Nanobody substitutions against the chaperone NapD

The target is the chaperone NapD from Desulfobulbaceae, possibly a single domain of it: MPIGGAVIAIRPADMETATTQLLALAGVEIHGADQRGNIVAVLETQTCDEMERLLTAINECPLVLHAGLTYLNMEDQLADTVNTRTRPTGEDGAGV

The starting binder is a nanobody, numbered sequentially along its chain: EVQLVESGGGLVQAGGSLRLSCVASGITISGRQLAWYRQPPGNERDWVATITPGLTYYADSVKGRFTVSRDNAKNTLYLQMNSLEPEDTATYYCWDNRRNIWGQGTLVTVSS

Backbone model:
């Protein structure tokens, strides 16, 4: 199951409201925030495709300025490919 | 296998109190985000409270009356419900956001 670290950028004035919206998302676990409006979260999904969709859903939240993975750990047990080439430092491994 | 099992529901008079429990297995609840939701009869599931590693959050309708907490030694999430009102009547569920796992629910009925 893919697990990753994410930074979710929010305007500082929107932090409380945005956090409440993010608390409702499956696969998202809030771990902290800084004073610049960056929320640190752990993301966990069953597949890489689900991880990409989760990031898209986070980025579609009205108060989210942008969100991106800082770390992604995937099991090399996916049946379609043993995917050393899709072990990314960013988002490209969550593609089709 | 991750399981969440709620208990502690029942019938209580308005103004009364109940404490709900959610026992987790297959995960360690220490340092984890967990939530309580409720579903009133014939209605959608509503958020009640969430505990994160650092903070607790409450819906406006329960703020000041309900308290979410955890006991790491018992691997158990609690919801202390005080000053209960008939509108609090619902089936209460615990939720593990990260794995998207729900408990089976426990029914709370508040009579006037």
């Amino acid at each position: 199951m893919p697990i990753g670290g994410a930074v979710i950028a929010i305007r500082p004035a929107d932090m409380e409201t945005a956090t409440t919206q993010l608390l409702a998302l499956a696969g998202v676990e809030i771990h902290g925030a800084d004073q610049r409006g960056n929320i640190v979260a752990v993301l966990e999904t069953q597949t890489c495709d689900e991880m990409e969709r989760l990031l898209t859903a986070i980025n579609e939240c009205p108060l989210v300025l942008h969100a991106g993975l800082t770390y992604l750990n995937m099991e090399d047990q996916l049946a379609d490919t043993v995917n050393t080439r899709t072990r990314p430092t960013g988002e490209d491994g969550a593609g089709v | 296998e991750v399981q969440l099992v709620e208990s502690g529901g029942g019938l209580v008079q308005a103004g009364g109190s109940l404490r709900l429990s959610c026992v987790a297995s297959g995960i360690t609840i220490s340092g984890r985000q967990l939530a309580w939701y409720r579903q009133p009869p014939g209605n959608e599931r509503d958020w009640v409270a969430t505990i994160t590693p650092g903070l607790t959050y409450y819906a406006d309708s329960v703020k000041g009356r309900f308290t979410v907490s955890r006991d790491n030694a018992k691997n158990t999430l609690y919801l202390q419900m005080n000053s209960l009102e008939p509108e609090d009547t619902a089936t209460y569920y615990c939720w593990d956001n990260r794995r998207n796992i729900w408990g089976q629910g426990t029914l709370v009925t508040v009579s006037s």

All structures and outcomes here come from computation, and no affinity has been measured.

Problem. The first trial applies Pro53Thr/Arg99Ala to the starting binder, the initial reference. Pro53 in CDR2 rests on target His31, while Arg99 in CDR3 contacts target Met1 and forms a salt bridge with target Glu44. What happens?

Solution. The variant comes out behind in the prediction. Thr53 only grazes target His31, and Ala99 makes no lasting contact. Lost packing and lost charge pairing could both contribute.

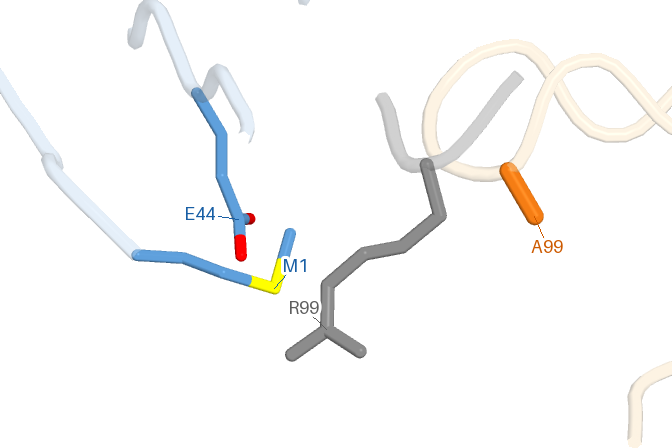
Arg99Ala near target Met1 and Glu44, with the old side chain gray, the new one orange and target residues blue. Here and below, any dashes link polar atoms that lie close in one sampled model; the discussion ignores those that don't recur across predictions.

Problem. Thr50 in CDR2 lies against target Leu23. Arg98 in CDR3 packs against target Val42 and pairs with target Glu29 and Glu44. How does Thr50Val/Arg98Lys fare?

Solution. It ranks far worse, with no reliable placement on the target. Lysine keeps the charge but may span the glutamates less well than arginine's broad guanidinium group, though either substitution could be responsible.

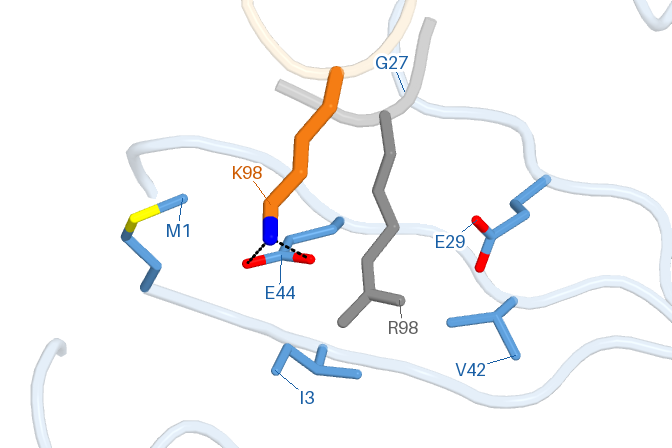
Arg98Lys with target Glu29, Val42 and Glu44.

Problem. Asn100 in CDR3 touches Ala26 in a target loop. What does Asn100Leu do?

Solution. It is predicted to diminish binding sharply, and the complex becomes uncertain. Asparagine's polarity or backbone preferences may support CDR3, but the original contact does not explain so large a loss.

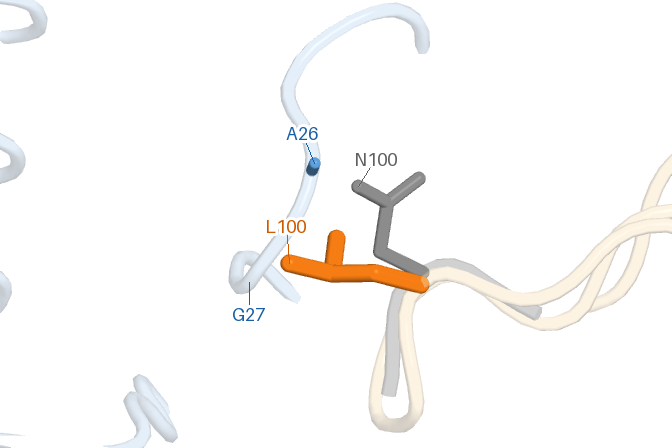
Asn100Leu overlaid on the reference pose, near target Ala26 and Gly27.

Problem. In CDR2, Thr52 brushes target Leu23 and Ile30, Pro53 meets target His31, and Tyr57 covers Thr19 and Leu23 on a target helix. Where does Thr52Gln/Pro53Ile/Tyr57Met rank?

Solution. It ranks worse. Gln52 hydrogen-bonds to the backbone of target Ile30, but Ile53 loses steady contact and Met57 keeps only target Leu23. The lost packing probably outweighs the new bond.

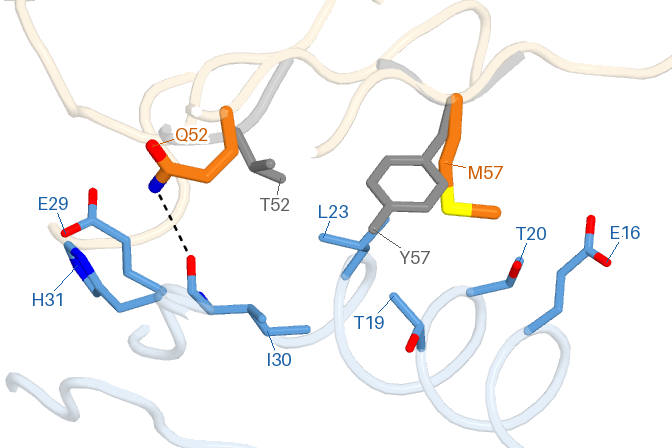
Tyr57Met and Thr52Gln with target Thr19, Leu23 and Ile30.

Problem. Asn97 in CDR3 shares a backbone-to-backbone hydrogen bond with target Gly27. What follows from Asn97Tyr?

Solution. The substitution is predicted to be highly damaging, leaving no trustworthy binding geometry. An aromatic ring is probably too bulky where the two backbones approach so closely.

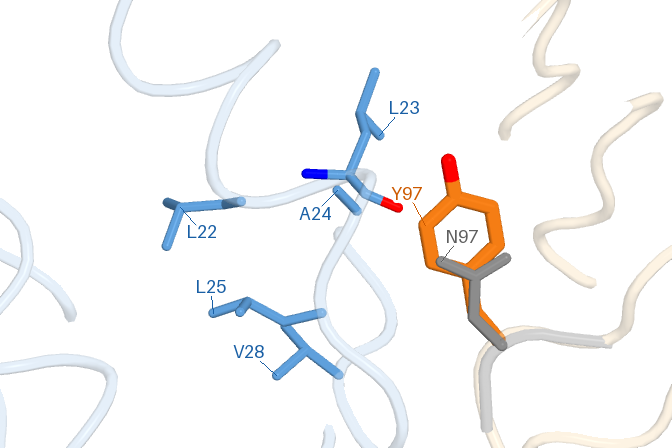
Asn97Tyr overlaid on the reference pose, near target Leu23, Ala24, Leu25 and Val28.

Problem. What does Thr50Val do alone, at the binder's contact with target Leu23?

Solution. It comes out far behind in the prediction, with no dependable placement. Valine resembles threonine in shape, so the hydroxyl may matter, perhaps within the nanobody itself. This substitution could account for the earlier Thr50Val/Arg98Lys result, leaving the effect of Lys98 unknown.

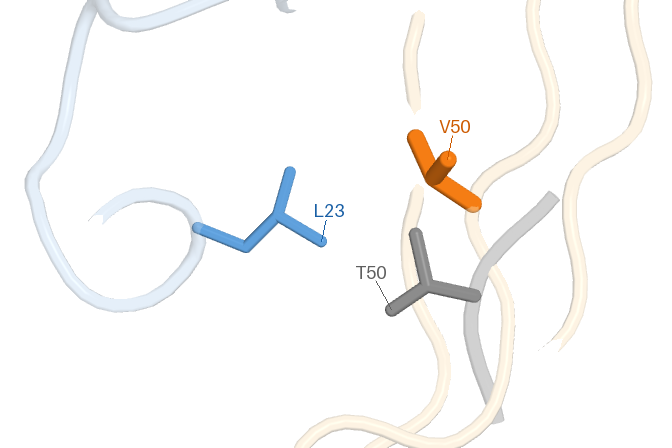
Thr50Val beside target Leu23.

Problem. Arg99 reaches target Met1 and Glu44. How does Arg99Ser compare with the reference?

Solution. It ranks worse. Ser99 has no stable partner, and binder Arg98 stops packing against target Glu29, although binder Gln33 gains a hydrogen bond to the backbone of target Val28. Serine likely lacks the reach and charge this site favors.

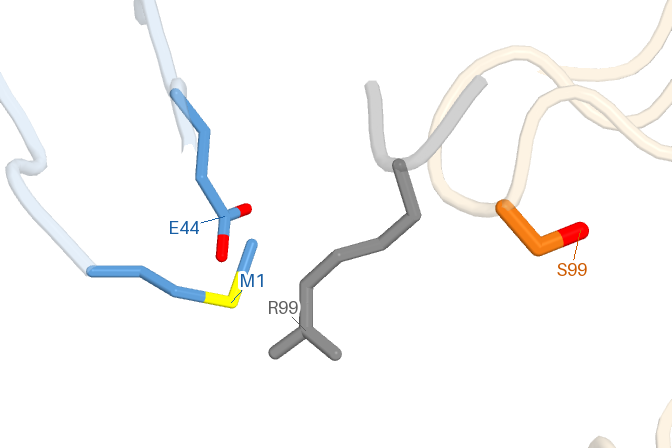
Arg99Ser with target Met1 and Glu44.

Problem. Ile29 in CDR1 and Leu55 in CDR2 have no consistent target contact, and Gly31 in CDR1 skims target Glu29 and His31. What is the effect of Ile29Val/Gly31Tyr/Leu55Met?

Solution. The variant comes out ahead in the prediction and becomes the reference. The new residues touch the target no more than the old ones, but binder Arg32 gains a salt bridge with target Glu29. An indirect adjustment of CDR1 is plausible, though no single substitution can be credited.

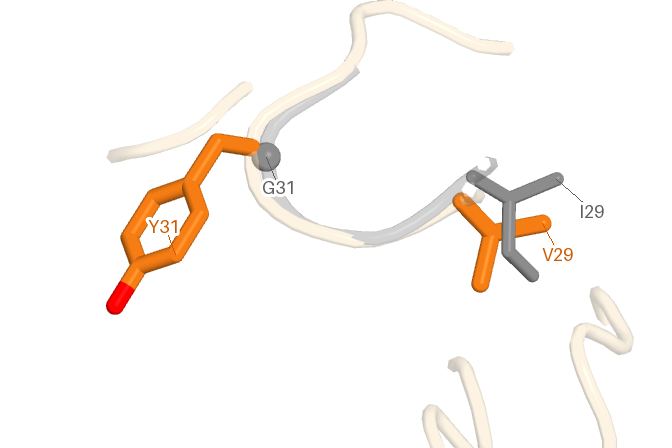
Gly31Tyr and Ile29Val, with no target residue near enough to be drawn.

Problem. Gln33 in CDR1 packs against target Glu29 and makes hydrogen bonds involving the backbone at target Glu29 and Ile30. Binder Thr52 now rests on that Ile30. How does Gln33Leu/Thr52Ile fare?

Solution. It is predicted to diminish binding greatly, and no convincing complex emerges. Leucine's side chain cannot hydrogen-bond to the target strand, a plausible cause, although Ile52 also removes a hydroxyl and adds bulk.

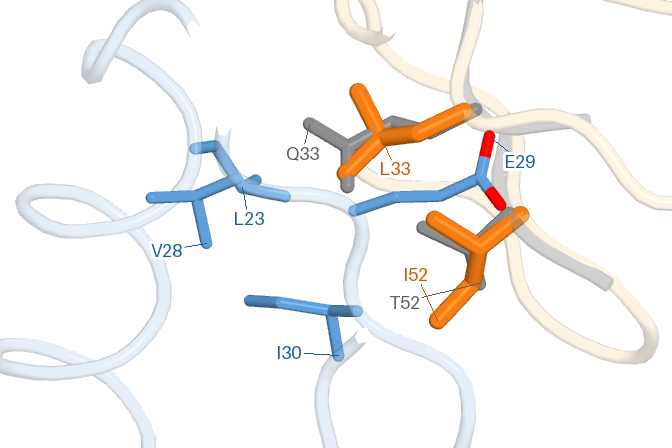
Gln33Leu and Thr52Ile overlaid on the reference pose, near target Leu23, Glu29 and Ile30.

Problem. Thr50 still sits against target Leu23. What happens with Thr50Met?

Solution. The design ranks far worse and cannot be placed with confidence. Methionine and valine differ in shape but both lack a hydroxyl, suggesting that this position needs a small polar side chain despite its hydrophobic neighbor.

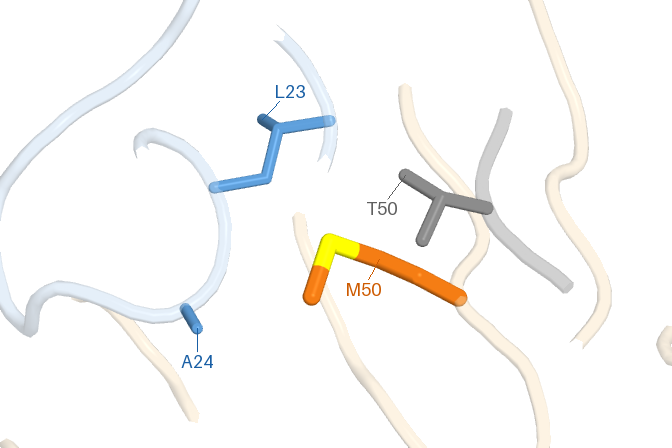
Thr50Met with target Leu23 and Ala24.

Problem. Gly54 in CDR2 has no regular partner, while Asn97 now hydrogen-bonds to the backbone of target Leu23 and Gly27. What does Gly54Ser/Asn97Pro do?

Solution. The pair is predicted to be advantageous and enters the reference. Ser54 adds a hydrogen bond to the backbone of target His31. Pro97 gives up the bond to target Leu23 but keeps the one with Gly27. The new bond or a stiffer CDR3 could explain the gain.

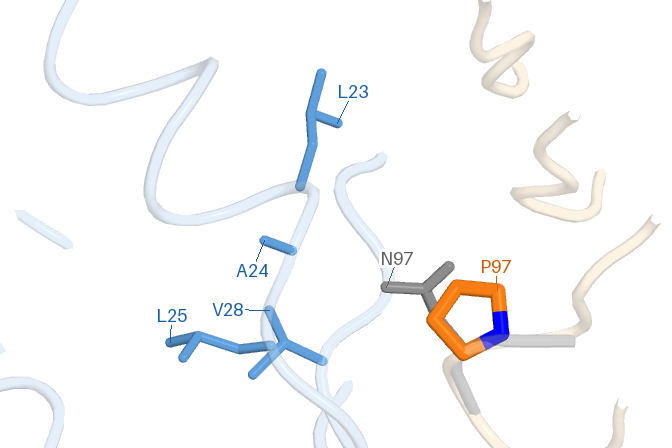
Asn97Pro with target Leu23, Ala24, Leu25 and Val28.

Problem. Gln33 now hydrogen-bonds with target Leu23, Glu29 and Ile30. Arg99 touches target Met1, and Asn100 touches target Ala26. Where does Gln33Arg/Arg99Thr/Asn100Met rank?

Solution. It ranks much worse, and its position on the target is unresolved. Arginine may be too long for the glutamine's place, but replacing Arg99 or Asn100 alone has already proved costly, so the cause is unclear.

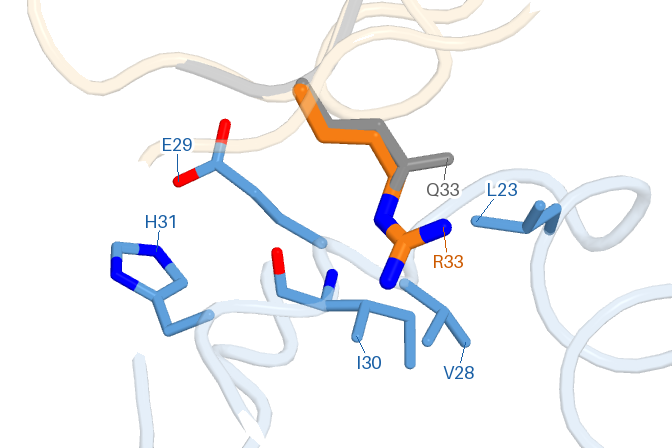
Gln33Arg overlaid on the reference pose, near target Leu23, Glu29 and Ile30.

Problem. Ser54 bonds to the backbone of target His31, Arg98 bridges target Glu29 and Glu44, and Asn100 meets target Ala26. What follows from Ser54Phe/Arg98Lys/Asn100Gln?

Solution. The combination is predicted to be severely damaging and yields no credible arrangement. Phenylalanine replaces a small hydroxyl-bearing side chain with a large ring, and the other two substitutions alter the reach of polar groups. Any of these could matter.

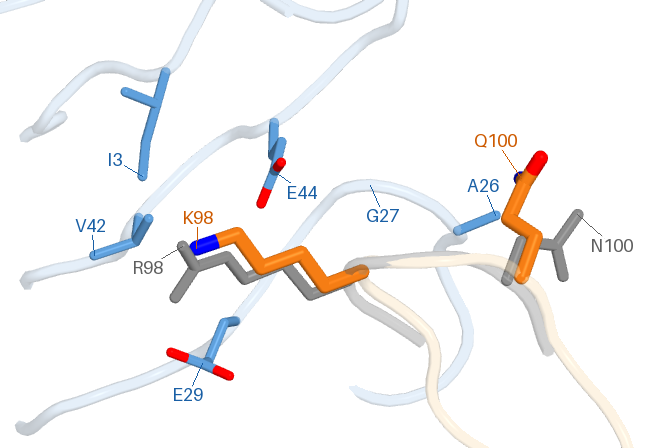
Arg98Lys and Asn100Gln overlaid on the reference pose, near target Ala26, Glu29, Val42 and Glu44.

Problem. Tyr57 lies across target Thr19 and Leu23. How does Tyr57Phe compare?

Solution. It comes out behind in the prediction. Phe57 retains both partners, and binder Met55 gains contact with target Gly32. The contacts do not explain the decline, though the missing hydroxyl may suit the helix's partly polar surface.

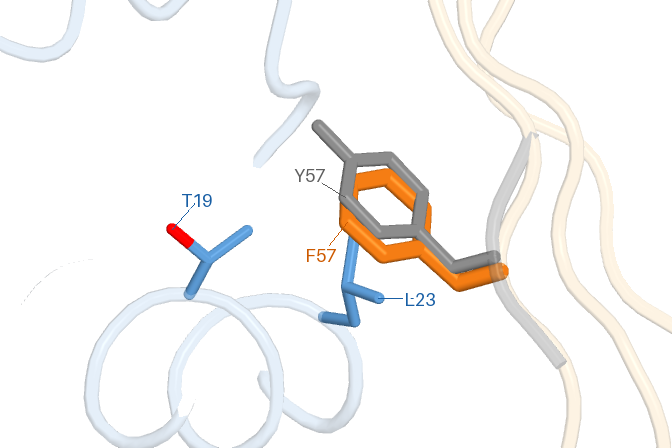
Tyr57Phe with target Thr19 and Leu23.

Problem. Pro53 and Ser54 both engage target His31, and Tyr57 covers target Thr19 and Leu23. What is the effect of Pro53Thr/Ser54Asn/Tyr57Ile?

Solution. Predicted binding falls steeply, with no reliable model of the complex. Losing the proline's rigidity and the aromatic ring while enlarging residue 54 may disturb CDR2 as a whole.

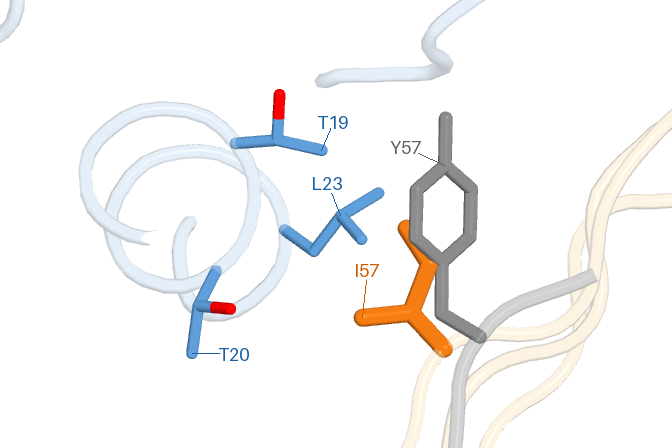
Tyr57Ile with target Thr19, Thr20 and Leu23.

Problem. Pro97 holds the backbone bond with target Gly27, and Arg99 rests on target Met1. How does Pro97Asn/Arg99Ser fare?

Solution. It ranks far worse. Asn97 keeps that bond, adds hydrogen bonds to the backbone of target Leu25 and Val28, and touches target Ala26. However, Ser99 makes no lasting contact, binder Thr52 and Pro53 leave target Ile30 and His31, and binder Asp60 approaches the like-charged target Glu16. The nanobody seems to shift, gaining contacts in CDR3 at the expense of CDR2.

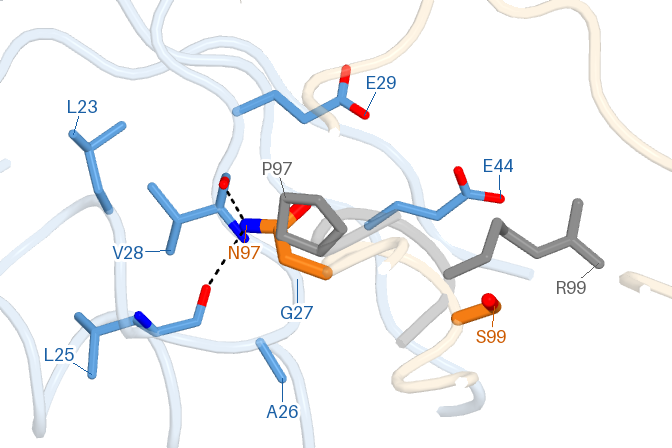
Pro97Asn and Arg99Ser with target Leu25, Ala26, Gly27, Val28 and Glu44.

Problem. Arg99's steady partner in the reference is target Met1. What does Arg99Ile do?

Solution. It is predicted to diminish binding. Ile99 loses target Met1 and only brushes target Glu44. Together with the serine result, this suggests a preference for a long, positive side chain near the acidic patch.

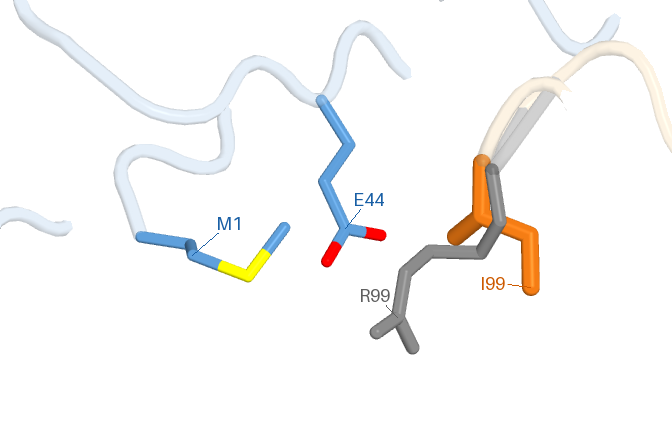
Arg99Ile with target Met1 and Glu44.

Problem. Arg32 in CDR1 only lightly touches target Glu29 in the current reference. What happens with Arg32Tyr?

Solution. The variant comes out far behind in the prediction, its placement uncertain. Such a light contact hardly explains the loss. However, Arg32 formed a salt bridge with that glutamate in the previous reference, so its charge may matter.

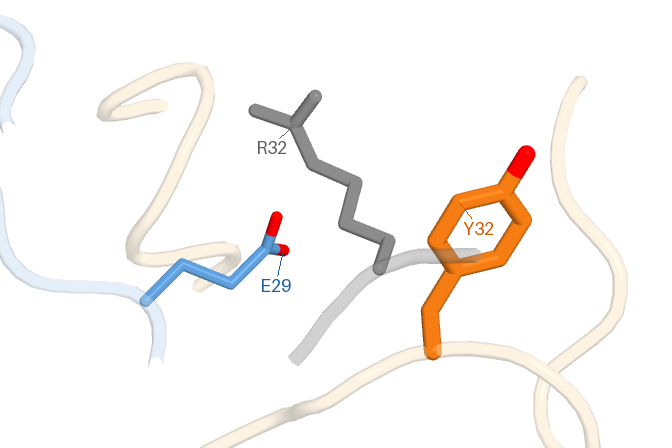
Arg32Tyr beside target Glu29.

Problem. Pro97 contacts the target through its backbone bond with Gly27. Where does Pro97Ser rank?

Solution. It ranks better and becomes the reference. Ser97 keeps that bond and adds one to the backbone of target Val28. Serine probably supplies a hydrogen-bond donor that proline lacks while remaining small enough to fit.

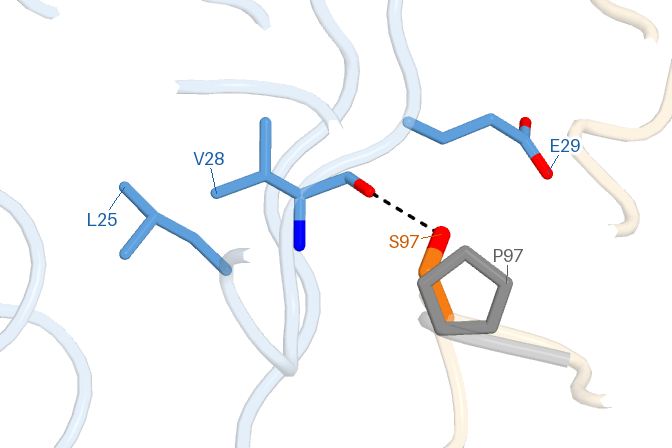
Pro97Ser with target Leu25, Val28 and Glu29.

The best design overall carries Ile29Val/Gly31Tyr/Gly54Ser/Leu55Met/Asn97Ser, ranks far better than the start and has a confidently predicted interface: EVQLVESGGGLVQAGGSLRLSCVASGITVSYRQLAWYRQPPGNERDWVATITPSMTYYADSVKGRFTVSRDNAKNTLYLQMNSLEPEDTATYYCWDSRRNIWGQGTLVTVSS

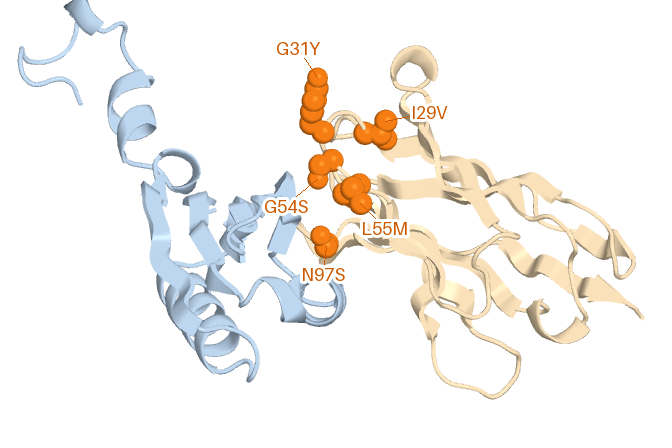
The final complex, with the target pale blue, the binder pale orange and side chains that differ from the start shown as orange spheres.

The predictions favor a binder that hydrogen-bonds to the target backbone from Gly27 to His31, using Gln33, Ser54 and Ser97. Position 97 does best with a small hydrogen-bonding side chain and poorly with tyrosine. Target Glu29 and Glu44 favor positive partners, and binder Arg32, Arg98 and Arg99 all form salt bridges there in the final model. Single substitutions support keeping Arg32 and Arg99, while the case for Gln33, Ser54 and Arg98 rests on contacts and combined changes.

Along the target helix and adjoining loop, binder Trp47 packs against Thr20 and binder Trp95 against Ala24, Leu25 and Ala26, though neither tryptophan is varied. Target Leu23 is best met by binder Thr50 and Tyr57, both with their hydroxyls, and target His31 by binder Pro53. The predictions disfavor hydrophobic replacements for Thr50 or Asn100, removing positive charge near the glutamates, and gaining hydrogen bonds at the cost of CDR2 packing.